# Fitting an antibody to an aromatic site on a methyltransferase

How does an antibody cover exposed aromatic rings while also satisfying the charges and backbone groups around them? That is the problem posed by this site on a class I SAM-dependent methyltransferase from Psychrosphaera, where tryptophan, tyrosine and phenylalanine lie among aspartates and lysines. The structures and binding effects described here all come from computation, and only experiments could confirm them.

The target, possibly one domain of a larger protein: MSDSWDDYADGWDDNKDVQKYAQLAFNSLIQKVNCKGLNVLDFGCGTGLLTEKLSTVCNQIVAIDPSVKMAEILSQKHLTNVKVVADYLTPESIQQHVELQQSFDLIVASSVCSFLPNYPKSLSLLTSLLAPNGHWVQWDWAAKNEGDFGLTKQSIEQALIISGLNKRALDVNFSMKAKEEVMDVYIAHGIKPA

The starting antibody Fv: VH: QVQLVESGGGLVKPGGSLRLSCVSSGFISYYDSMSWVRQAPGGGLEWVANIELALDEKYYVDSVKGRFTSSRDNTKNSLFLQLNSLRAEDTGIYYCTRYGGSKNNWGQGTLVTVSS VL: DVVLTQSPLSLPVILGQPASISCRSSQSLSIPFLKDYLNWFQQRPGQSPRRLIYKTSNRASGVPERFSGSGSGTDFTLEISRVEAEDVGIYYCMQTFRYPYTFGQGTKVEIK

In silico complex, binder last:
């Protein structure tokens, strides 16, 4: 996608559907992962609707998003255990931001991976930031076919394999009405080997 | 106010090579995306290649994959398109274009003619 | 690949009258919670293209208010509320929803 996410930042938090998505994602996360005491990377955090929920149960969160306006909205929420990075995740940006120079117990990506230009490559880089036995959890709109928006189960499975993550779960997590149709959201849970 | 200037077009025989350049008059954000778009004589527009600057991800239309390579020199605000194994159907005006937020800039184009 | 089909391909217009161009996509361009990634470009005779509309309905900087875009999913429309002489040229829709990005065939607008 060539256009900036900055255009969506104003009013994003007031969208009831976006709020519901974040709540459903959080509910499923805490059913799969005990988040107490974990250090978390929130990849593609946007305005931080999921970040806020994570901040109530996790030790420390690094939240990264390339949108300066979205990152600013999150920063203004003044969450004391959240560090916000306004940048893309690349080998270069990891070297530029001390907040990214650690191993995370949990990395989450809520409605992010279907927008990545090279999802397997990005997941491989993210996996390098996971601690051994660390958790990867993503939520993405389910694509029925390769031409549809979202991710197919096959593409998620391949990305997990390429990145060296053990698949723990890959299921339809919830469904929501989007535009004129009901659409499924996958949850994928991977674990980095010891 | 960014201006883009393409150069490097010319007449070349089938199978030949050309290197197109696109020079920016001003700063191009790390978050911007750059594209090459071509237009055959009397024809419509065809997207050819893209580079996502921050991620160094490059994409090509199928008809040019393996033959064309896009690259950038951040220190010189320059975008390049290497055209190899040129064919007659590659003939056209090649535009460099920039996408950044709500902005979209196009150069004047450079003509590539592939003919024996 | 996403195929965009424009209609009409040739559009003779009368100065001061409205004009409308249709773009139909072979695939839905819908993204949940977001505007559809459909653009409109104008190419005046002898000039480089310029973007008029992005994300279906957002007018690009410096584009007169007489240009508007609408639509969703597979069906999109560019409207010119009152055609002016400077509006002569070829108009293209373009999707930036997925690679490879694609253009419609173009619609030639000319004054009767």
């Amino acid at each position: 996608m060539s256009d900036s996410w900055d255009d969506y930042a104003d009013g994003w938090d007031d969208n009831k559907d976006v709020q519901k998505y974040a709540q459903l994602a959080f509910n499923s996360l805490i059913q799969k992962v005990n988040c107490k005491g974990l250090n978390v990377l929130d990849f593609g955090c946007g305005t931080g609707l999921l970040t806020e929920k994570l901040s109530t149960v996790c030790n420390q969160i690094v939240a990264i998003d390339p949108s300066v306006k979205m990152a600013e909205i999150l920063s203004q929420k003044h969450l004391t255990n959240v560090k916000v990075v306004a940048d893309y995740l690349t080998p270069e940006s990891i070297q530029q931001h001390v907040e990214l120079q650690q191993s995370f117990d949990l990395i989450v990506a809520s409605s992010v991976c279907s927008f990545l230009p090279n999802y397997p490559k990005s997941l491989s880089l993210l996996t390098s930031l996971l601690a051994p036995n660390g958790h990867w959890v993503q939520w993405d709109w389910a694509a029925k076919n390769e031409g549809d928006f979202g991710l197919t189960k096959q593409s998620i499975e391949q990305a997990l394999i390429i990145s060296g993550l053990n698949k723990r779960a890959l299921d339809v997590n919830f469904s929501m009405k989007a535009k004129e149709e009901v659409m499924d959201v996958y949850i994928a849970h991977g674990i980095k080997p010891a | 106010q960014v201006q883009l200037v393409e150069s490097g077009g010319g007449l070349v025989k089938p199978g030949g090579s050309l290197r197109l350049s696109c020079v920016s008059s001003g700063f191009i954000s790390y978050y911007d995306s750059m594209s090459w778009v071509r237009q055959a004589p009397g024809g419509g527009l065809e997207w050819v290649a893209n580079i996502e600057l921050a991620l160094d991800e490059k994409y090509y239309v199928d008809s040019v994959k393996g033959r064309f390579t896009s690259s950038r020199d951040n220190t010189k605000n320059s975008l390049f398109l290497q055209l190899n194994s040129l064919r007659a159907e590659d003939t056209g005006i090649y535009y460099c274009t920039r996408y950044g937020g709500s902005k979209n800039n196009w150069g004047q184009g450079t003509l590539v003619t592939v003919s024996s | 690949d996403v195929v965009l089909t424009q209609s009409p391909l040739s559009l003779p217009v009368i100065l001061g009258q409205p004009a409308s161009i249709s773009c139909r996509s072979s695939q839905s361009l819908s993204i949940p919670f977001l505007k559809d990634y459909l653009n409109w470009f104008q190419q005046r005779p002898g000039q480089s293209p310029r973007r008029l509309i992005y994300k279906t309905s957002n007018r690009a900087s410096g584009v007169p208010e007489r240009f508007s875009g609408s639509g969703s999913g597979t069906d999109f429309t560019l409207e010119i509320s009152r055609v002016e002489a400077e509006d002569v040229g070829i108009y293209y829709c373009m999707q930036t929803f997925r690679y490879p990005y694609t253009f419609g065939q173009g619609t030639k607008v000319e004054i009767k």

Numbering runs sequentially along each chain. Antibody residues are marked VH or VL, and all others belong to the target.

In the starting model, CDR-L1 lies against target W5, Y8, W12, F115, W141 and F149, with VL D36 forming a salt bridge to K179. The heavy chain meets Y88, P117 and K121. Each trial alters the template, meaning the best design so far, and is compared with it.

## Trial 1: VL P32→L

With VL P32→L, predicted affinity falls sharply. The template's proline, in CDR-L1, packs against W141, F149, A178 and M183, whereas the leucine variant yields no reliable bound structure. Leucine is hydrophobic too, but it reaches farther and lacks the ring that restrains proline's backbone. Either the fit or the loop's shape may suffer, and the proline stays.

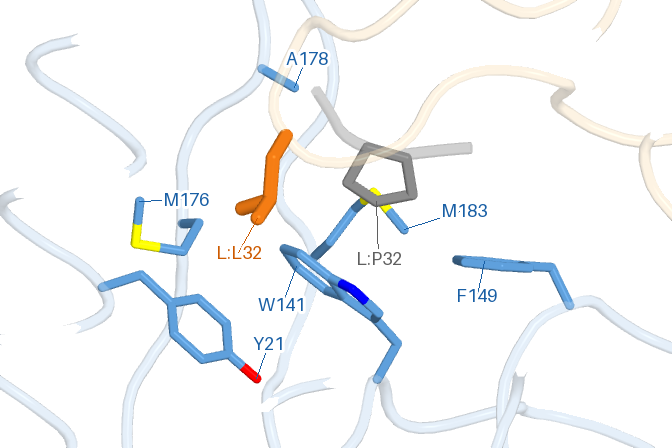
VL P32→L near target W141, F149, A178 and M183, with the old side chain gray, the new one orange and target residues blue. Dashes in these pictures mark polar contacts in a single prediction; some don't hold up in repeat predictions, and the text doesn't count them.

## Trial 2: VH E52→I

VH E52→I is predicted to boost binding. Both the old and the new CDR-H2 side chain rest against P117, although nearby VH E57 gives up its own packing on that residue. A proline ring offers nothing to pair with a carboxylate, so isoleucine plausibly covers it without the cost of stripping water from a charge. This variant becomes the template.

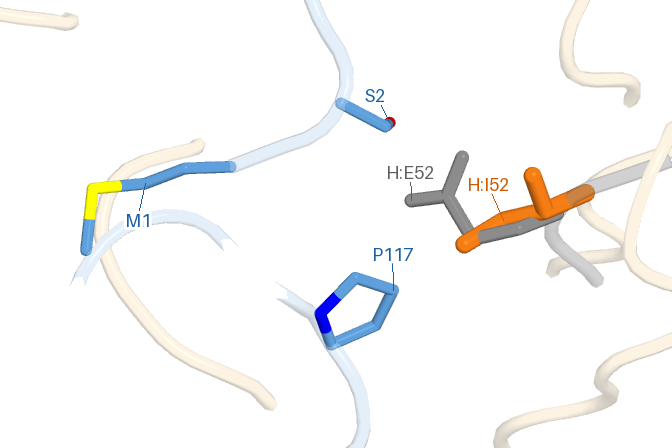
VH E52→I with target M1, S2 and P117.

## Trial 3: VL S30→N

The predicted effect of VL S30→N is about neutral. Serine at this CDR-L1 position only grazes F149 and K179. Asparagine also brushes E181 but gains no firm interaction, while VL Y37 stops packing against D3. The amide seems to find no useful partner, and the template keeps serine.

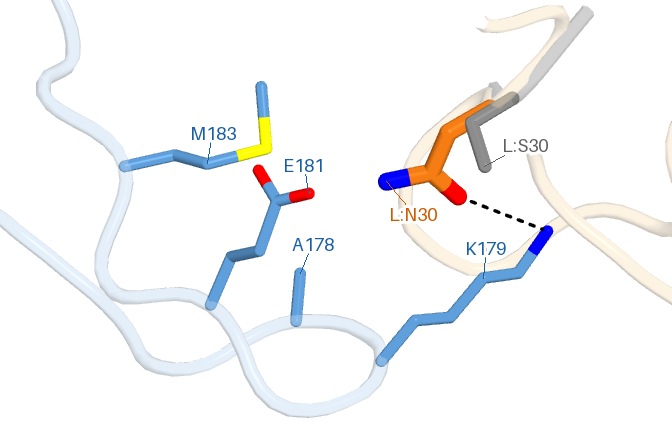
VL S30→N beside target A178, K179, E181 and M183.

## Trial 4: VH A54→P

VH A54→P leaves predicted affinity essentially level. Proline packs against Y88 from CDR-H2, just as alanine does. Elsewhere, VH L55 gains a backbone hydrogen bond to K121 and VL F97 loses its packing on M1. Either compact, nonpolar residue appears adequate beside the tyrosine, and alanine remains.

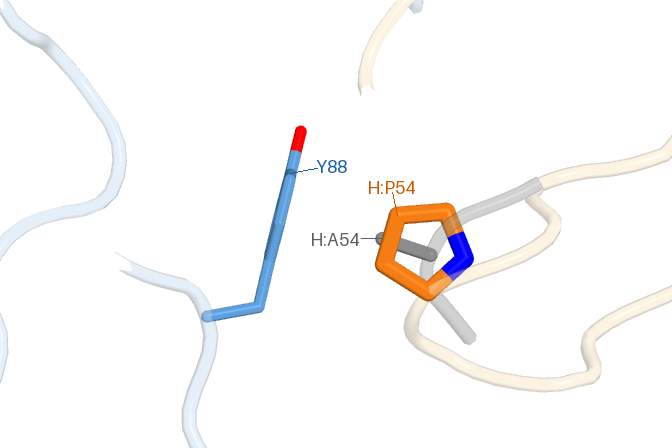
VH A54→P next to target Y88.

## Trial 5: VL D36→H

For VL D36→H, the predicted effect is strongly negative. The CDR-L1 aspartate forms a salt bridge with K179, but histidine makes no lasting contact with the target. Histidine is mostly uncharged at neutral pH and cannot replace a carboxylate opposite lysine, which probably accounts for the drop. The substitution is discarded.

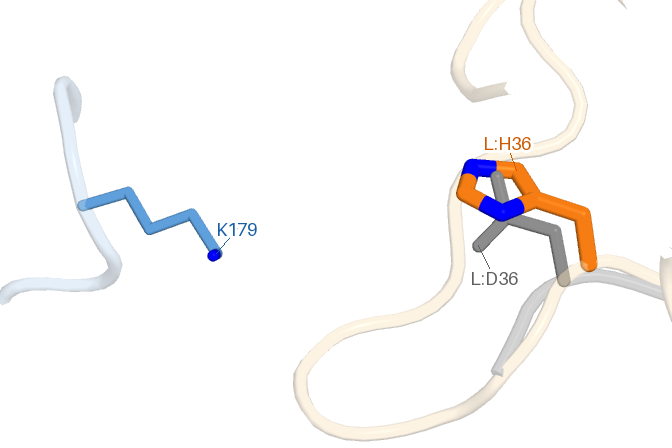
VL D36→H and target K179.

## Trial 6: VL L34→M/N58→Y

Together, VL L34→M/N58→Y make little difference to predicted binding. Methionine reproduces leucine's packing against W5, Y8, W12 and F115, along with its backbone hydrogen bond to K179. In CDR-L2, the new tyrosine lies against D7, which asparagine only skims, while VL Y37 loses its packing on D3.

The aromatic cluster appears to accept another flexible hydrophobic side chain, though the pairing could hide opposing effects. Neither substitution is kept.

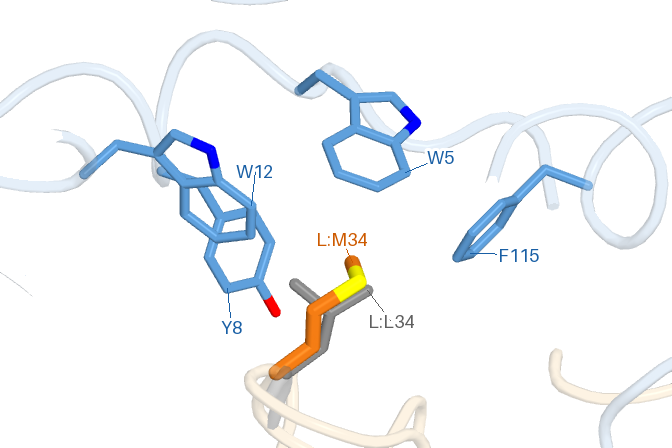
VL L34→M among target W5, Y8, W12 and F115.

## Trial 7: VH Y30→F/VL F33→V

VH Y30→F/VL F33→V is predicted to diminish binding severely. In the template, VH Y30 of CDR-H1 lightly touches D87 and T90, while VL F33 of CDR-L1 packs against D17, V18, Y21, W141 and M176. The variant cannot be placed on the target with confidence.

Valine is too short to span the surface that phenylalanine covers, making it the likelier cause. However, the tyrosine loses its hydroxyl in the same trial, so the effects cannot be separated. Both original residues stay.

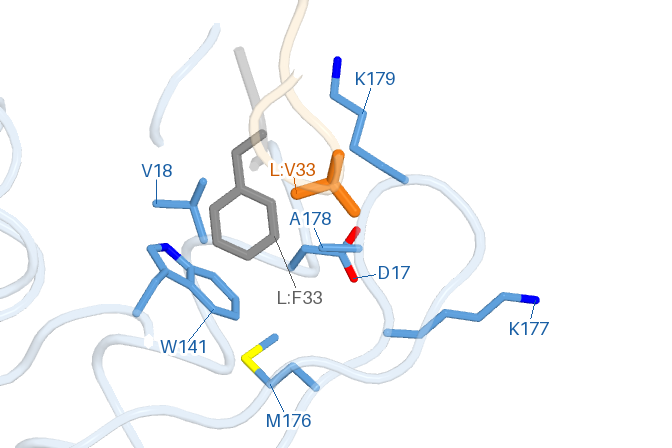
VL F33→V, with the variant laid onto the earlier design's pose, near target D17, V18, W141, M176 and K179.

## Trial 8: VL L34→V/D36→E

Predicted affinity rises with VL L34→V/D36→E. Valine retains the packing on W5, Y8 and W12 and the backbone hydrogen bond to K179, but no longer packs against F115. Glutamate preserves the salt bridge to K179.

The contacts alone do not explain the gain. Glutamate's longer reach might ease the ion pair, or β-branched valine might steady the loop, but neither is tested alone. Both enter the template.

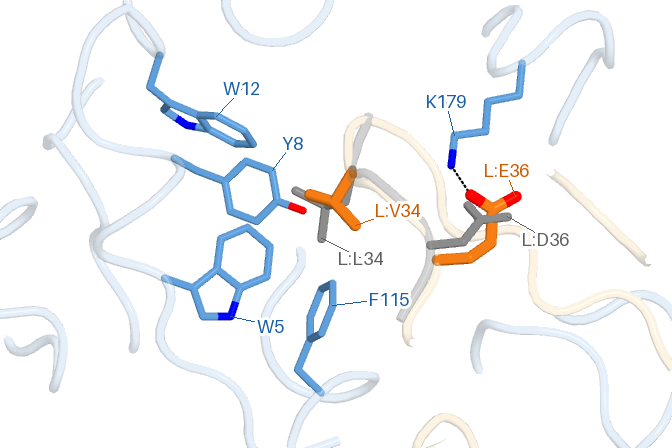
VL L34→V/D36→E with target W5, Y8, W12, F115 and K179.

## Trial 9: VL P32→V

VL P32→V has a large negative effect on predicted binding. In place of proline's packing on W141, F149, A178 and M183, there is again no dependable model of the complex. Valine is close to proline in size, so excess bulk is unlikely to explain both this result and leucine's. The ring's shape or its restraint on the backbone is the more plausible requirement, and proline is retained.

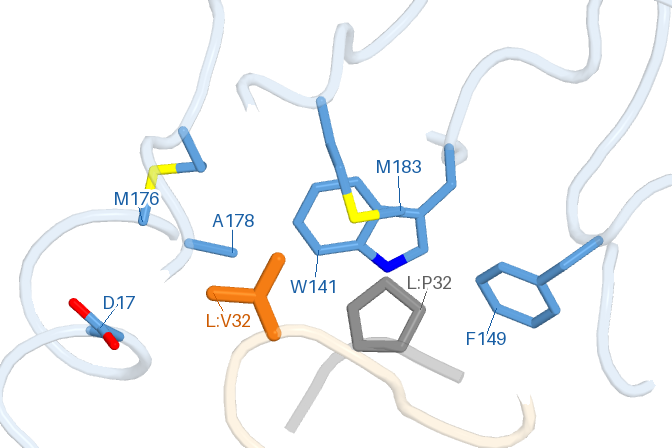
VL P32→V near target W141, F149, A178 and M183.

## Trial 10: VL S30→A

After VL S30→A, predicted affinity is almost unchanged. Alanine makes the same glancing contact with F149 and K179 as serine. Taken with the asparagine result, this suggests that the hydroxyl contributes little and that the position tolerates modest changes. The template stays as it is.

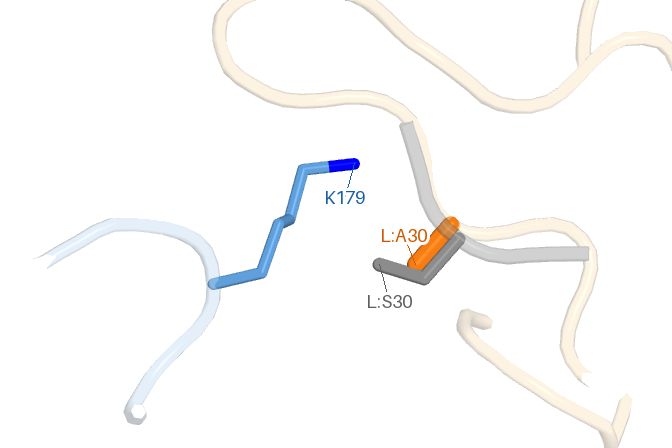
VL S30→A beside target K179.

## Trial 11: VL Y37→H

VL Y37→H is predicted to have no appreciable effect on binding. The CDR-L1 tyrosine packs against M1 and D3, whereas the smaller histidine merely brushes D3. Packing on the target's N-terminus seems dispensable, perhaps because chain ends are often mobile. Histidine is not adopted.

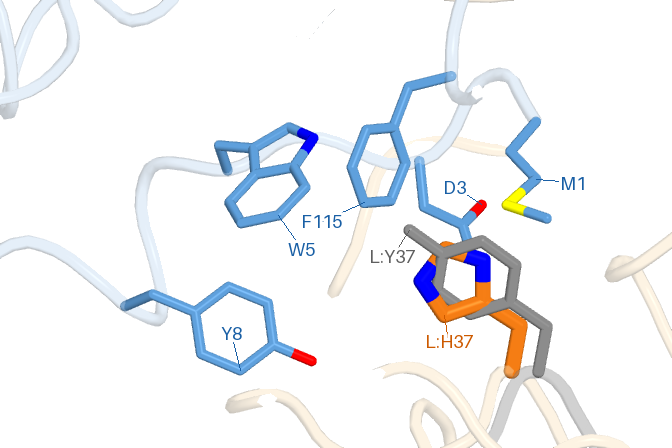
VL Y37→H with target M1, D3, W5, Y8 and F115.

## Trial 12: VH Y31→R

The predicted effect of VH Y31→R is positive. In the current template, this CDR-H1 tyrosine packs against P66 and Y88 and hydrogen-bonds to the backbone of A86. Arginine keeps the Y88 packing and the A86 bond, and trades packing on P66 for a hydrogen bond to that residue's backbone.

Arginine's long side chain can lie along a ring while its guanidinium group donates hydrogen bonds to carbonyl oxygens. That combination probably suits this patch better than a single hydroxyl does. Arginine is carried forward.

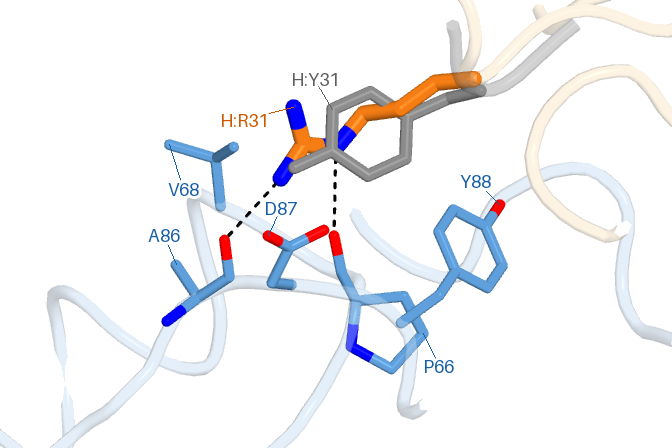
VH Y31→R among target P66, V68, A86, D87 and Y88.

## Trial 13: VL I31→F

VL I31→F is predicted to diminish binding substantially. The template's isoleucine packs against F115 and F149, and its backbone hydrogen-bonds to K179. Phenylalanine keeps only the F149 contact. Farther along CDR-L1, VL V34 loses its W12 packing and its own backbone bond to K179, although VL K35 gains packing on Y8.

Losses spreading to a neighbor suggest that the larger, rigid ring pushes the loop out of position. Isoleucine stays.

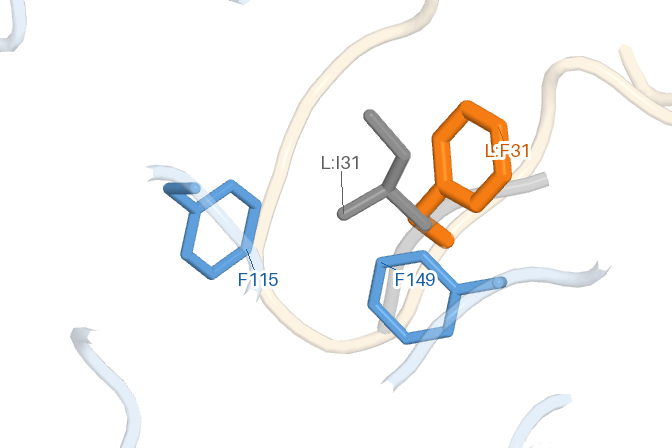
VL I31→F with target F115 and F149.

## Trial 14: VH Y99→V

With VH Y99→V, predicted affinity holds roughly steady. This CDR-H3 tyrosine has only a marginal contact with D3, and valine has no persistent target contact. The position apparently contributes little to the interface, and the template keeps tyrosine.

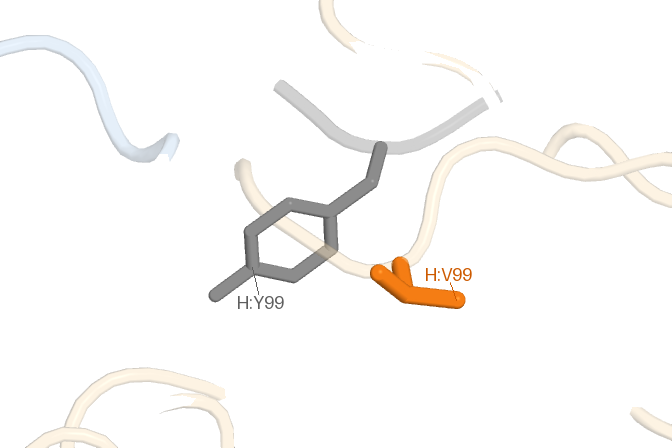
VH Y99→V, with the old binder laid onto the new pose and no target residue close enough to draw.

## The resulting design

The best design carries VH Y31→R/E52→I and VL L34→V/D36→E. Its predicted binding is far stronger than that of the starting antibody, and its interface is modelled with confidence.

Its sequence: VH: QVQLVESGGGLVKPGGSLRLSCVSSGFISYRDSMSWVRQAPGGGLEWVANIILALDEKYYVDSVKGRFTSSRDNTKNSLFLQLNSLRAEDTGIYYCTRYGGSKNNWGQGTLVTVSS VL: DVVLTQSPLSLPVILGQPASISCRSSQSLSIPFVKEYLNWFQQRPGQSPRRLIYKTSNRASGVPERFSGSGSGTDFTLEISRVEAEDVGIYYCMQTFRYPYTFGQGTKVEIK

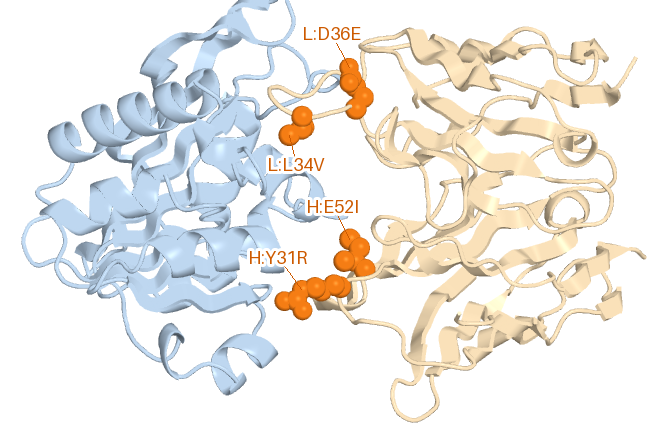
The whole final complex, with the target pale blue, the binder pale orange and side chains that differ from the start as orange spheres.

## What this target wants from a binder

The predictions favor a precisely shaped, hydrophobic CDR-L1 against the target's aromatic residues. That means isoleucine at VL 31 for F115 and F149, proline at VL 32 for W141 and its neighbors, and probably a large ring at VL 33. VL 34 appears more forgiving, with leucine, methionine and valine all packing on W5, Y8 and W12. Target K179 calls for an acidic side chain at VL 36 and also bonds to the loop's backbone.

On the heavy chain, the models prefer isoleucine to glutamate at VH 52, against P117, and arginine to tyrosine at VH 31, where it reaches the backbone of P66 and A86. The final model also has salt bridges from VH E57 to K121 and VL K55 to D7, and hydrogen bonds from VL R98 to the backbone of G147 and D148, though no trial substitutes these residues.

The substitutions tried at VL 30, VL 37, VH 54 and VH 99 matter little. The predictions argue against replacing VL P32, putting a bulky ring at VL 31 or removing the negative charge at VL 36, and, less certainly, against shrinking VL F33.